The chemical problem at this site on the glycerol uptake operon antiterminator regulatory protein from Ureibacillus was its mixed surface: nonpolar side chains lay among charges of both signs and exposed backbone groups. A helical minibinder had to cover the greasy parts without leaving polar groups buried and unpaired. Every structure and binding effect described here was computed, and none was measured.

Target sequence: MKEKILRTLSECCIVKSIRDLDDLPLALNTSNEFIFLQTGSLSTVVEVTNAAKKHGKYVILHFDLIDGISKDVHGLQWLVENAKMDAISTTRTSLIRNIKSYGILAAQQMFLLDNHSITTGLNLVEKCKPDFMVVMPGLMPTVIEKITSSLKCPLIVGGLINEYSQAISALDAGATAVATSEKKLWEYDFKQQYAY

Starting binder, 87 residues: SDDDEDDDERSMRRFRVFLEALKFFRKVRRLLRRGVVVDEEEKESFRDIYESLEDQVYDEFKDDDKDEEAFRIIRAIKKILDKLFNQ

The predicted pose of the binder on its target:
């Protein structure tokens, strides 16, 4: 169920961002449930996503960075038919509805460039209704607060988060979870931080 | 259930209520950690938000004994608001 995955995301606090496939074995052996694949190719994505699912992980696959497939509805269809994932992340807003039509969680990714791009991006998100957002970079707590106050879906922030204090600052600002490639952060029990 | 679409809508509504409660809890925790002193107008605003969240959690989860997490977060918000108001 989409609700169970989103609930788990909200409680997990950390998402393990994989930018180098050499890091996948460690990511699969830590307890945090989410893998965010931000690398891959036509030749690797099927095997990698199968391995992650076999290890009981939820897989967020970043569509824009998969080499060797077209970045349109045709490449998306191939990916959905051949690889395994729980969510697909993309900056391409026009694909959000297509992802949702496959019964896959759709994540709108947005890069923070200025106040205009934030406002425009939030308006487009309201129209396409992604299941969650991914925003980069994740180091500006006041911007995170502004974005999350306007959102009705979970917010993952990532990019340049390498220290525990940076991750905590993002979560405190209202991010639902933090995506990081920093291995020392994969081993922290962030759930304890928000125990109630 | 024969109401799978209605169940999905209800489940998403429940999730959104939980998410709003979680966001508010984290906001209050941040203010407490920073030592922010809230004035009486701000206290009233925070009480209104808490009561609205409490009503929404009760309305959405009252018939589901297994969702202890939603009720736990409301109790946690009350506890941390008391700390914020009395620092």
């Amino acid at each position: 169920m989409k609700e169970k995955i989103l609930r788990t995301l909200s409680e997990c606090c950390i998402v393990k961002s994989i930018r180098d496939l050499d890091d996948l074995p460690l990511a699969l052996n830590t307890s945090n449930e989410f893998i965010f694949l931000q690398t891959g190719s036509l030749s690797t994505v099927v095997e990698v996503t199968n391995a992650a699912k076999k290890h009981g992980k939820y897989v967020i696959l970043h569509f824009d960075l998969i080499d060797g497939i077209s970045k349109d509805v045709h490449g998306l269809q191939w990916l959905v038919e051949n690889a395994k994932m729980d969510a697909i992340s993309t900056t391409r807003t026009s694909l959000i509805r297509n992802i949702k039509s496959y019964g896959i969680l759709a994540a709108q990714q947005m890069f923070l460039l200025d106040n205009h791009s934030i406002t425009t991006g939030l308006n487009l998100v309201e129209k396409c209704k992604p299941d969650f957002m991914v925003v980069m970079p994740g180091l500006m707590p006041t911007v995170i607060e502004k974005i999350t106050s306007s959102l009705k879906c979970p917010l993952i922030v990532g990019g340049l988060i390498n220290e525990y204090s940076q991750a905590i600052s993002a979560l405190d600002a209202g991010a639902t979870a933090v995506a990081t490639s920093e291995k020392k952060l994969w081993e922290y029990d962030f759930k304890q931080q928000y125990a109630y | 259930s024969d109401d799978d679409e209605d169940d999905d809508e209800r489940s998403m509504r429940r999730f959104r209520v939980f998410l709003e409660a979680l966001k508010f809890f984290r906001k209050v925790r941040r203010l407490l950690r920073r030592g922010v002193v809230v004035d009486e107008e701000e206290k009233e605003s925070f009480r209104d938000i808490y009561e609205s969240l409490e009503d929404q959690v009760y309305d959405e989860f009252k018939d589901d004994d297994k969702d202890e997490e939603a009720f736990r977060i409301i109790r946690a918000i009350k506890k941390i608001l008391d700390k914020l108001f009395n620092q």

The binder laid its first helix across the site, while its third helix approached target Glu11 and Tyr196. Each design was made from, and compared with, the parent sequence, meaning the best one up to that point.

The first design was Lys23Ser + Ile73Asp. Binder Lys23 had hydrogen-bonded to the backbone of target Thr148 and Leu151, and binder Ile73 had packed on target Tyr196. The pair was predicted to destabilize the complex and was dropped. No reliable pose emerged, though serine's short reach and a carboxylate beside an aromatic ring were both plausible liabilities.

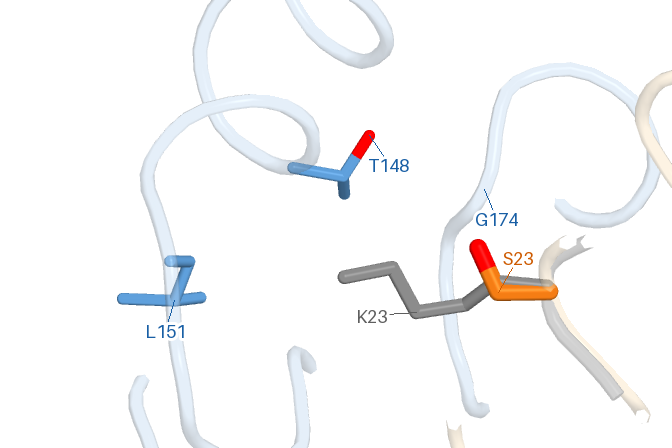
Lys23Ser near target Thr148, Leu151 and Gly174, with the old side chain gray, the new one orange and target residues blue. These views use one predicted model apiece and draw its polar contacts as dashes; the text goes by what most predictions agree on, which may be fewer bonds.

Glu20Arg + Glu69Tyr replaced two binder acids, the first grazing target Leu151 and the second lying close to the like charge of target Glu11. This was predicted to be deleterious. Arg20 found no lasting partner, while Tyr69 packed on target Glu11 and Tyr194. Binder Arg72 and Ile73 lost target Tyr196, and binder Arg26 lost its bond to the target Ser10 backbone, so the rearrangement may have cost more than the new packing returned.

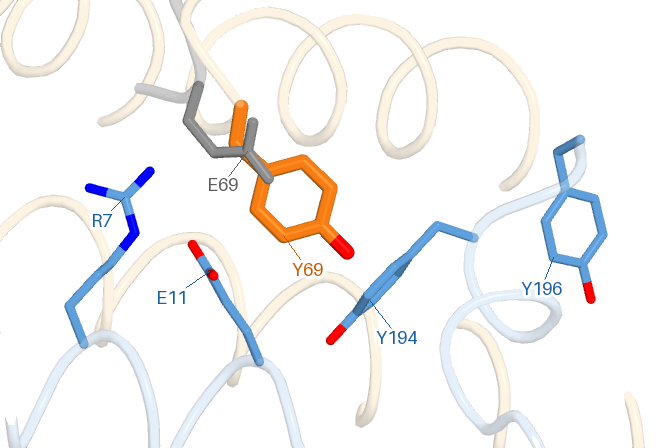
Glu69Tyr with target Arg7, Glu11, Tyr194 and Tyr196.

Phe18Trp enlarged a binder ring that rested on target Arg7 and Tyr196. It was predicted to stabilize the complex and entered the parent sequence. The indole kept those partners, extended to target Ser10 and Glu11, and hydrogen-bonded to Tyr196. Broader coverage probably explained the gain, despite binder Arg26 losing its bond to the target Ala175 backbone.

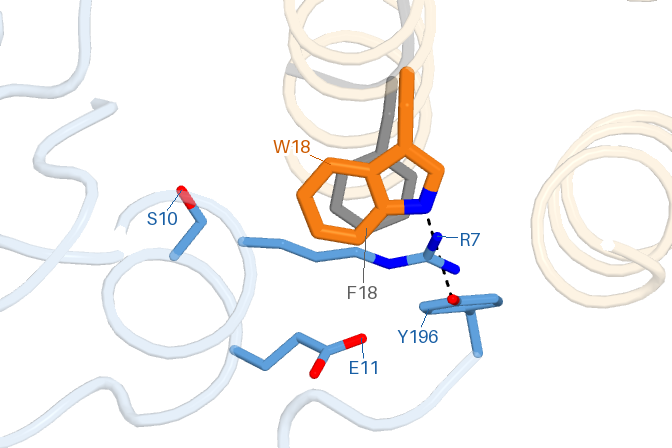
Phe18Trp with target Arg7, Ser10, Glu11 and Tyr196.

In Arg33Gln + Ile77Thr, binder Arg33 had formed a salt bridge with target Asp172, and Ile77 had no steady target contact. The combination was predicted to be beneficial, and both changes were carried forward. Neither new residue held on to the target. Elsewhere, binder Ser11 gained a hydrogen bond to target Glu3 and binder Glu68 a salt bridge to target Arg7, but binder Arg14 also approached that arginine and Trp18 lost its packing on target Tyr196. The contacts offered no clear explanation.

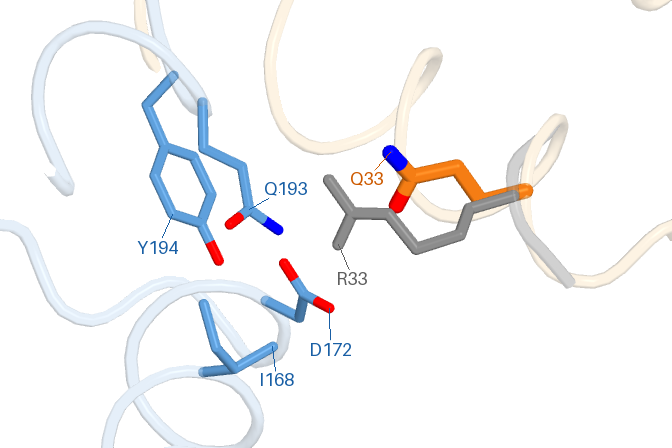
Arg33Gln with target Ile168, Asp172, Gln193 and Tyr194.

Next came Leu19Ile + Glu69Val. Binder Leu19 had packed on target Cys153 and Pro154, while Glu69, still near target Glu11, now bridged to target Arg7 and touched Tyr196. The design was predicted to destabilize the complex severely, and its pose was too uncertain to interpret. Two beta-branched residues may have suited the helices poorly, and valine could not form the salt bridge.

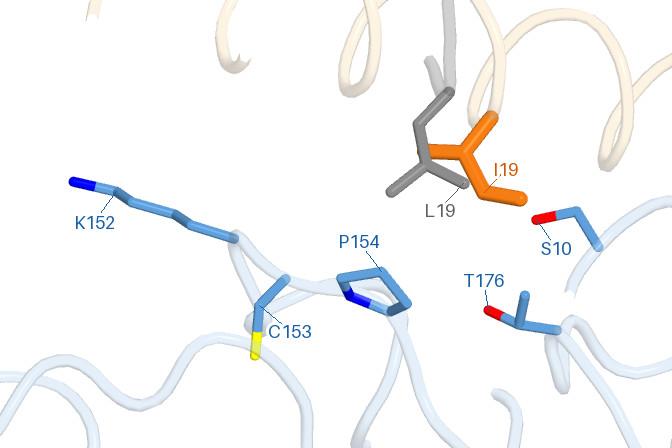
Leu19Ile with target Ser10, Cys153, Pro154 and Thr176.

Phe15Lys + Phe61Trp altered binder Phe15, which lay against target Leu6, Arg7 and Pro154, and binder Phe61, which only brushed Arg7. The pair was predicted to be strongly deleterious, again without a dependable pose. A positive charge on a nonpolar patch beside an arginine was a likely problem, although the bulkier Trp61 could also have contributed.

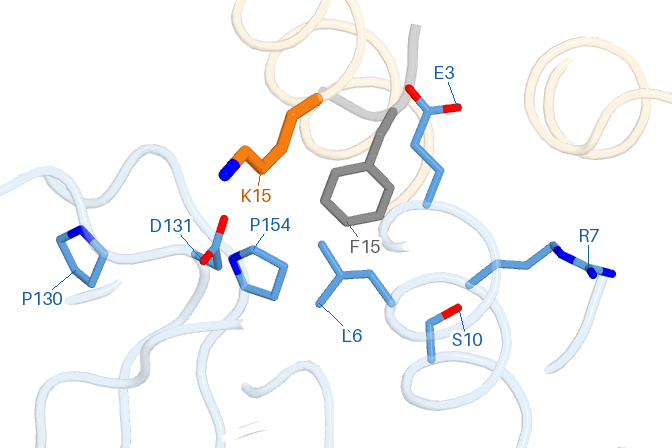
Phe15Lys with target Leu6, Arg7, Asp131 and Pro154.

Phe15Gln + Ile73Leu changed the same ring along with the binder isoleucine on target Tyr196. A large destabilization was predicted. Leu73 still packed on Tyr196, but Gln15 reached only target Leu6 and Pro154, losing Arg7. Binder Met12 also came off target Leu6, and Trp18 off target Ser10 and Glu11, suggesting that the phenyl ring had helped seat its neighbors.

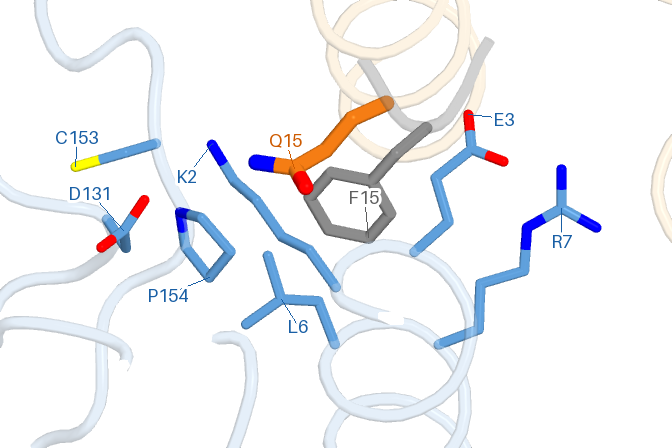
Phe15Gln with target Leu6, Arg7, Cys153 and Pro154.

Trp18Leu + Arg30Asn removed the binder indole from target Arg7, Ser10 and Glu11, and shortened a binder arginine that packed on target Asp172 and bonded to its backbone. This was predicted to destabilize the complex. Leu18 scarcely reached Arg7, and Asn30 kept the packing without the hydrogen bond. Given the earlier gain from tryptophan, lost coverage at position 18 was the likelier cause.

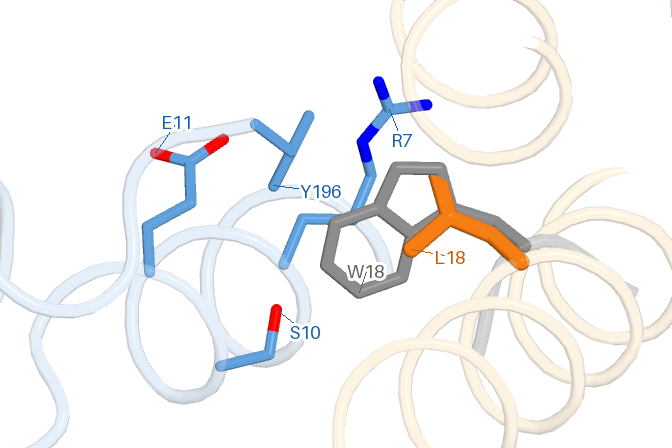
Trp18Leu with target Arg7, Ser10, Glu11 and Tyr196.

Leu19His, made alone, replaced the binder leucine on target Cys153 and Pro154. The change was predicted to be neutral and was not kept. Histidine stayed on Pro154 and exchanged the Cys153 contact for a hydrogen bond to target Thr176, apparently an even trade at a spot bordering both polar and nonpolar groups.

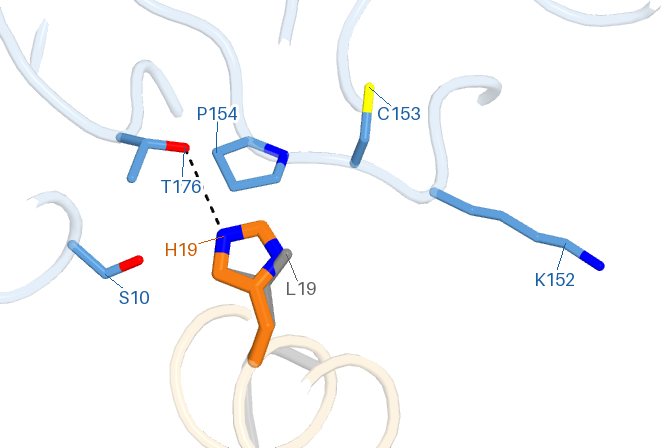
Leu19His with target Cys153, Pro154 and Thr176.

In Ser11Val + Phe15Leu, binder Ser11 had hydrogen-bonded to target Glu3, and Phe15 had covered target Leu6, Arg7 and Pro154. The design was predicted to be highly deleterious. Val11 could only pack on Glu3. Leu15, like glutamine before it, missed Arg7, and binder Met12 again lost target Leu6. Hydrophobicity alone seemed insufficient at position 15, though the lost serine bond may have mattered too.

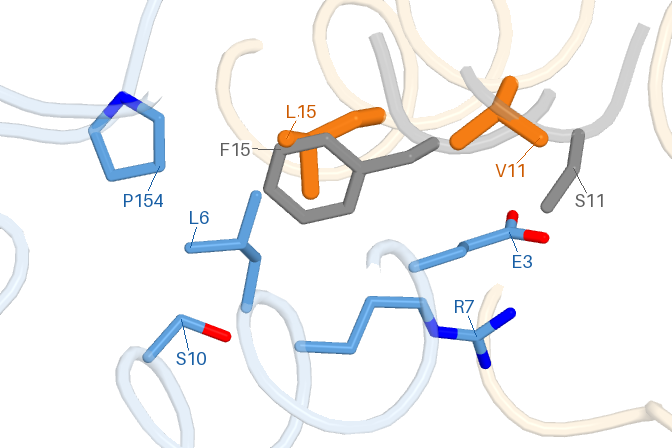
Phe15Leu and Ser11Val with target Glu3, Leu6, Arg7 and Pro154.

Phe15Tyr + Arg26Glu added a hydroxyl to that binder ring and reversed the charge of binder Arg26, which had bonded to the backbone of target Ser10 and Thr176 and packed on Tyr194. Together they were predicted to destabilize the complex greatly. The binder adopted a different pose, with Tyr15 at target Gln109 and Phe111, and Glu26 at target Arg19 and Ser181. Glutamate cannot donate hydrogen bonds to backbone carbonyls, which may have undone the original arrangement, so tyrosine's own effect remained unknown.

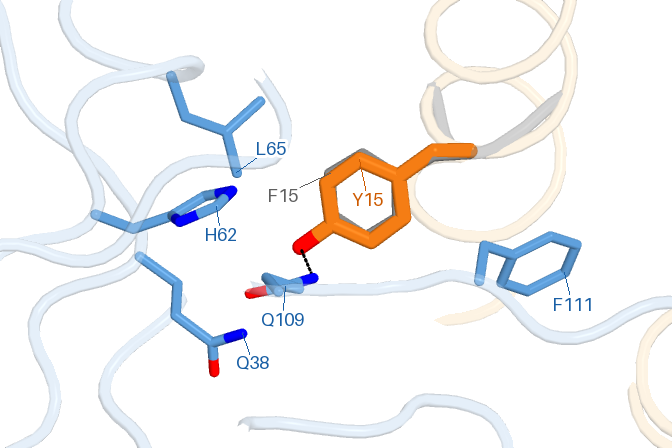
Phe15Tyr near target Gln38, Gln109 and Phe111, with the parent binder superimposed on this design's pose.

Leu19Glu + Arg30Ile changed the binder leucine on target Cys153 and Pro154 and the binder arginine on target Asp172. The result was predicted to be deleterious. Glu19 kept only Pro154, and Ile30 still packed on Asp172. Binder Lys23 and Arg26 lost backbone bonds to target Thr148 and Thr176, respectively. Unlike histidine, glutamate gained no hydrogen bond, so it may have paid for shedding water without compensation.

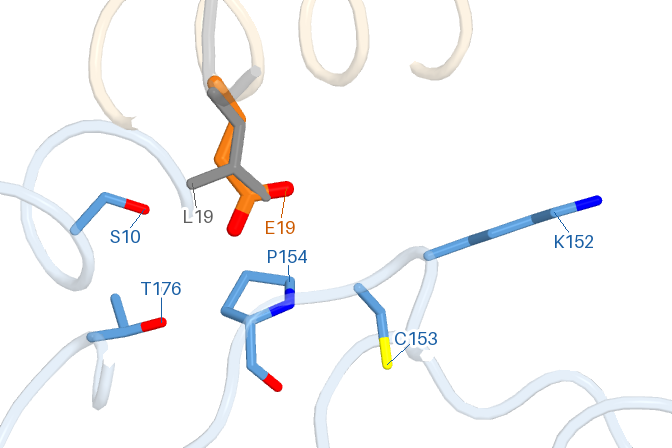
Leu19Glu with target Lys152, Cys153, Pro154 and Thr176.

For Arg16Trp + Glu69Arg, binder Arg16 had just grazed target Lys152, and binder Glu69 had paired with target Arg7 while sitting near Glu11. These changes were predicted to destabilize the complex. Trp16 bonded to the Lys152 backbone, and Arg69 bridged to Glu11 but now faced the positive Arg7. Reversing the charge seemed merely to move the repulsion, and binder Ser11 also lost its bond to target Glu3.

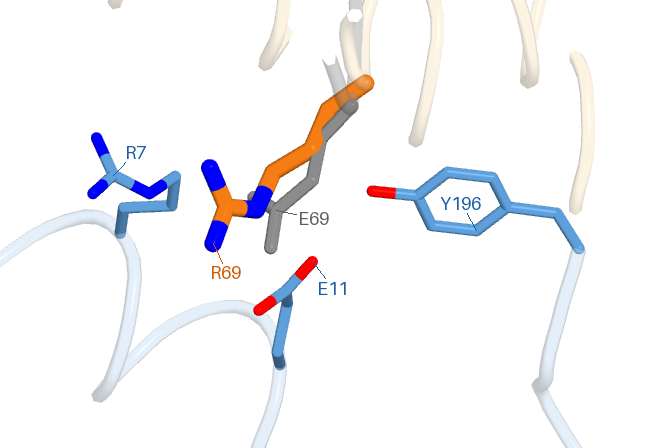
Glu69Arg with target Arg7, Glu11 and Tyr196.

Glu20Leu replaced a binder residue in marginal contact with target Leu151 and Lys152. It was predicted to be neutral, leaving the parent sequence unchanged. Leucine made no steady target contact, so its hydrophobic surface probably had nothing to cover.

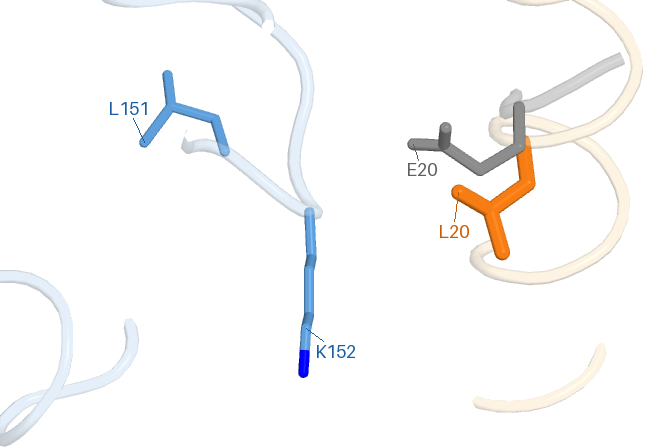
Glu20Leu with target Leu151 and Lys152.

Lys23Gln + Arg30Val replaced two binder cations that bonded to target backbone, Lys23 at Thr148 and Leu151 and Arg30 at Asp172. The pair was predicted to stabilize the complex and became the parent sequence. Gln23 hydrogen-bonded to target Thr176, and Val30 kept the packing on Asp172. Shorter, uncharged side chains may have been cheaper to fix in place, but asparagine and isoleucine at position 30 had appeared in poorer designs, and neither change here could be credited alone.

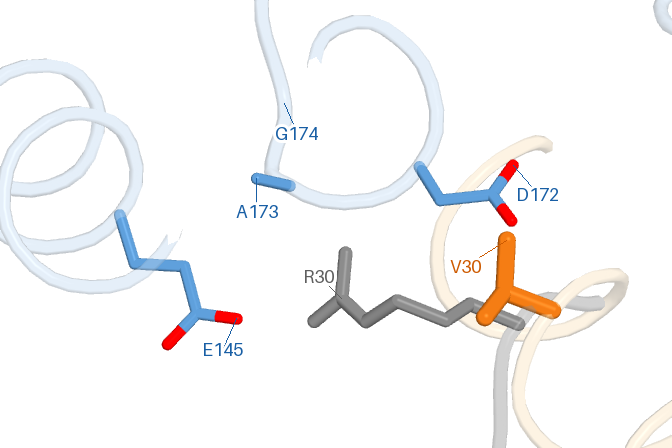
Arg30Val with target Glu145, Asp172, Ala173 and Gly174.

Arg29Ile + Arg75Lys involved binder Arg29, which bonded to the backbone of target Gln193 and Ala195, and binder Arg75, which had no steady target partner. The design was predicted to be neutral and was not adopted. Ile29 only skimmed target Gln193 and Tyr194, and Lys75 stayed free, suggesting that those bonds near the target's chain end added little.

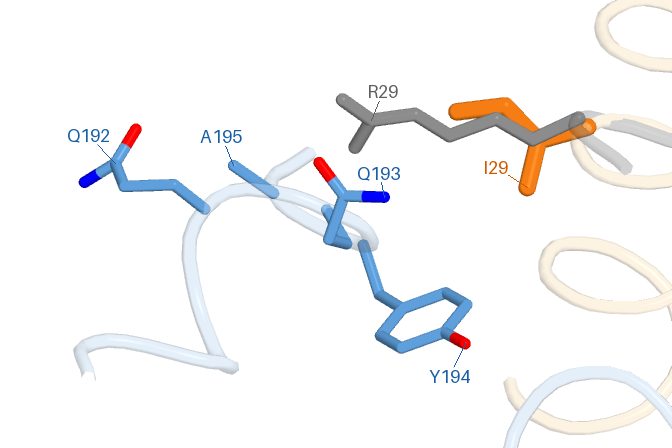
Arg29Ile with target Gln192, Gln193, Tyr194 and Ala195.

The best design overall carried Phe18Trp + Lys23Gln + Arg30Val + Arg33Gln + Ile77Thr. It was predicted to be far better than the starting binder, with a confidently modelled interface.

Final sequence: SDDDEDDDERSMRRFRVWLEALQFFRKVRVLLQRGVVVDEEEKESFRDIYESLEDQVYDEFKDDDKDEEAFRIIRATKKILDKLFNQ

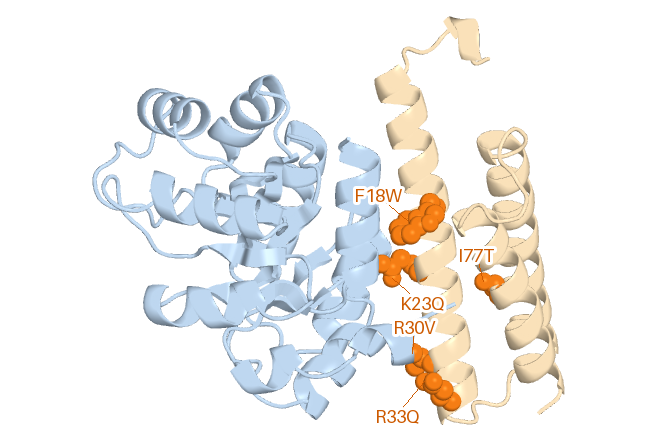
The final complex, with the target pale blue, the binder pale orange and side chains differing from the start as orange spheres.

The predictions favored aromatic coverage of the target's first helix: binder Phe15 on target Leu6, Arg7 and Pro154, and binder Trp18 on target Arg7, Ser10 and Glu11. Tryptophan was the only gain isolated by a single change. Every design replacing Phe15 fared much worse, although each carried a second change. Binder position 19 accepted leucine or histidine against target Pro154.

Farther along, the models favored Arg26 as a hydrogen-bond donor to the target backbone, and Gln23 together with Val30 at target Thr176 and Asp172. Binder Arg34 bridged to Asp172 in the final model, while binder Leu22, Phe25, Arg72, Ile73 and Ala76 surrounded target Tyr196. Binder Glu69 paired with target Arg7, and no design replacing it improved on its parent, despite the nearby target Glu11. Positions 20 and 29 looked tolerant. On the evidence of paired changes, the predictions argued against smaller or charged residues at binder position 15, leucine at 18, and acids at 19, 26 or 73.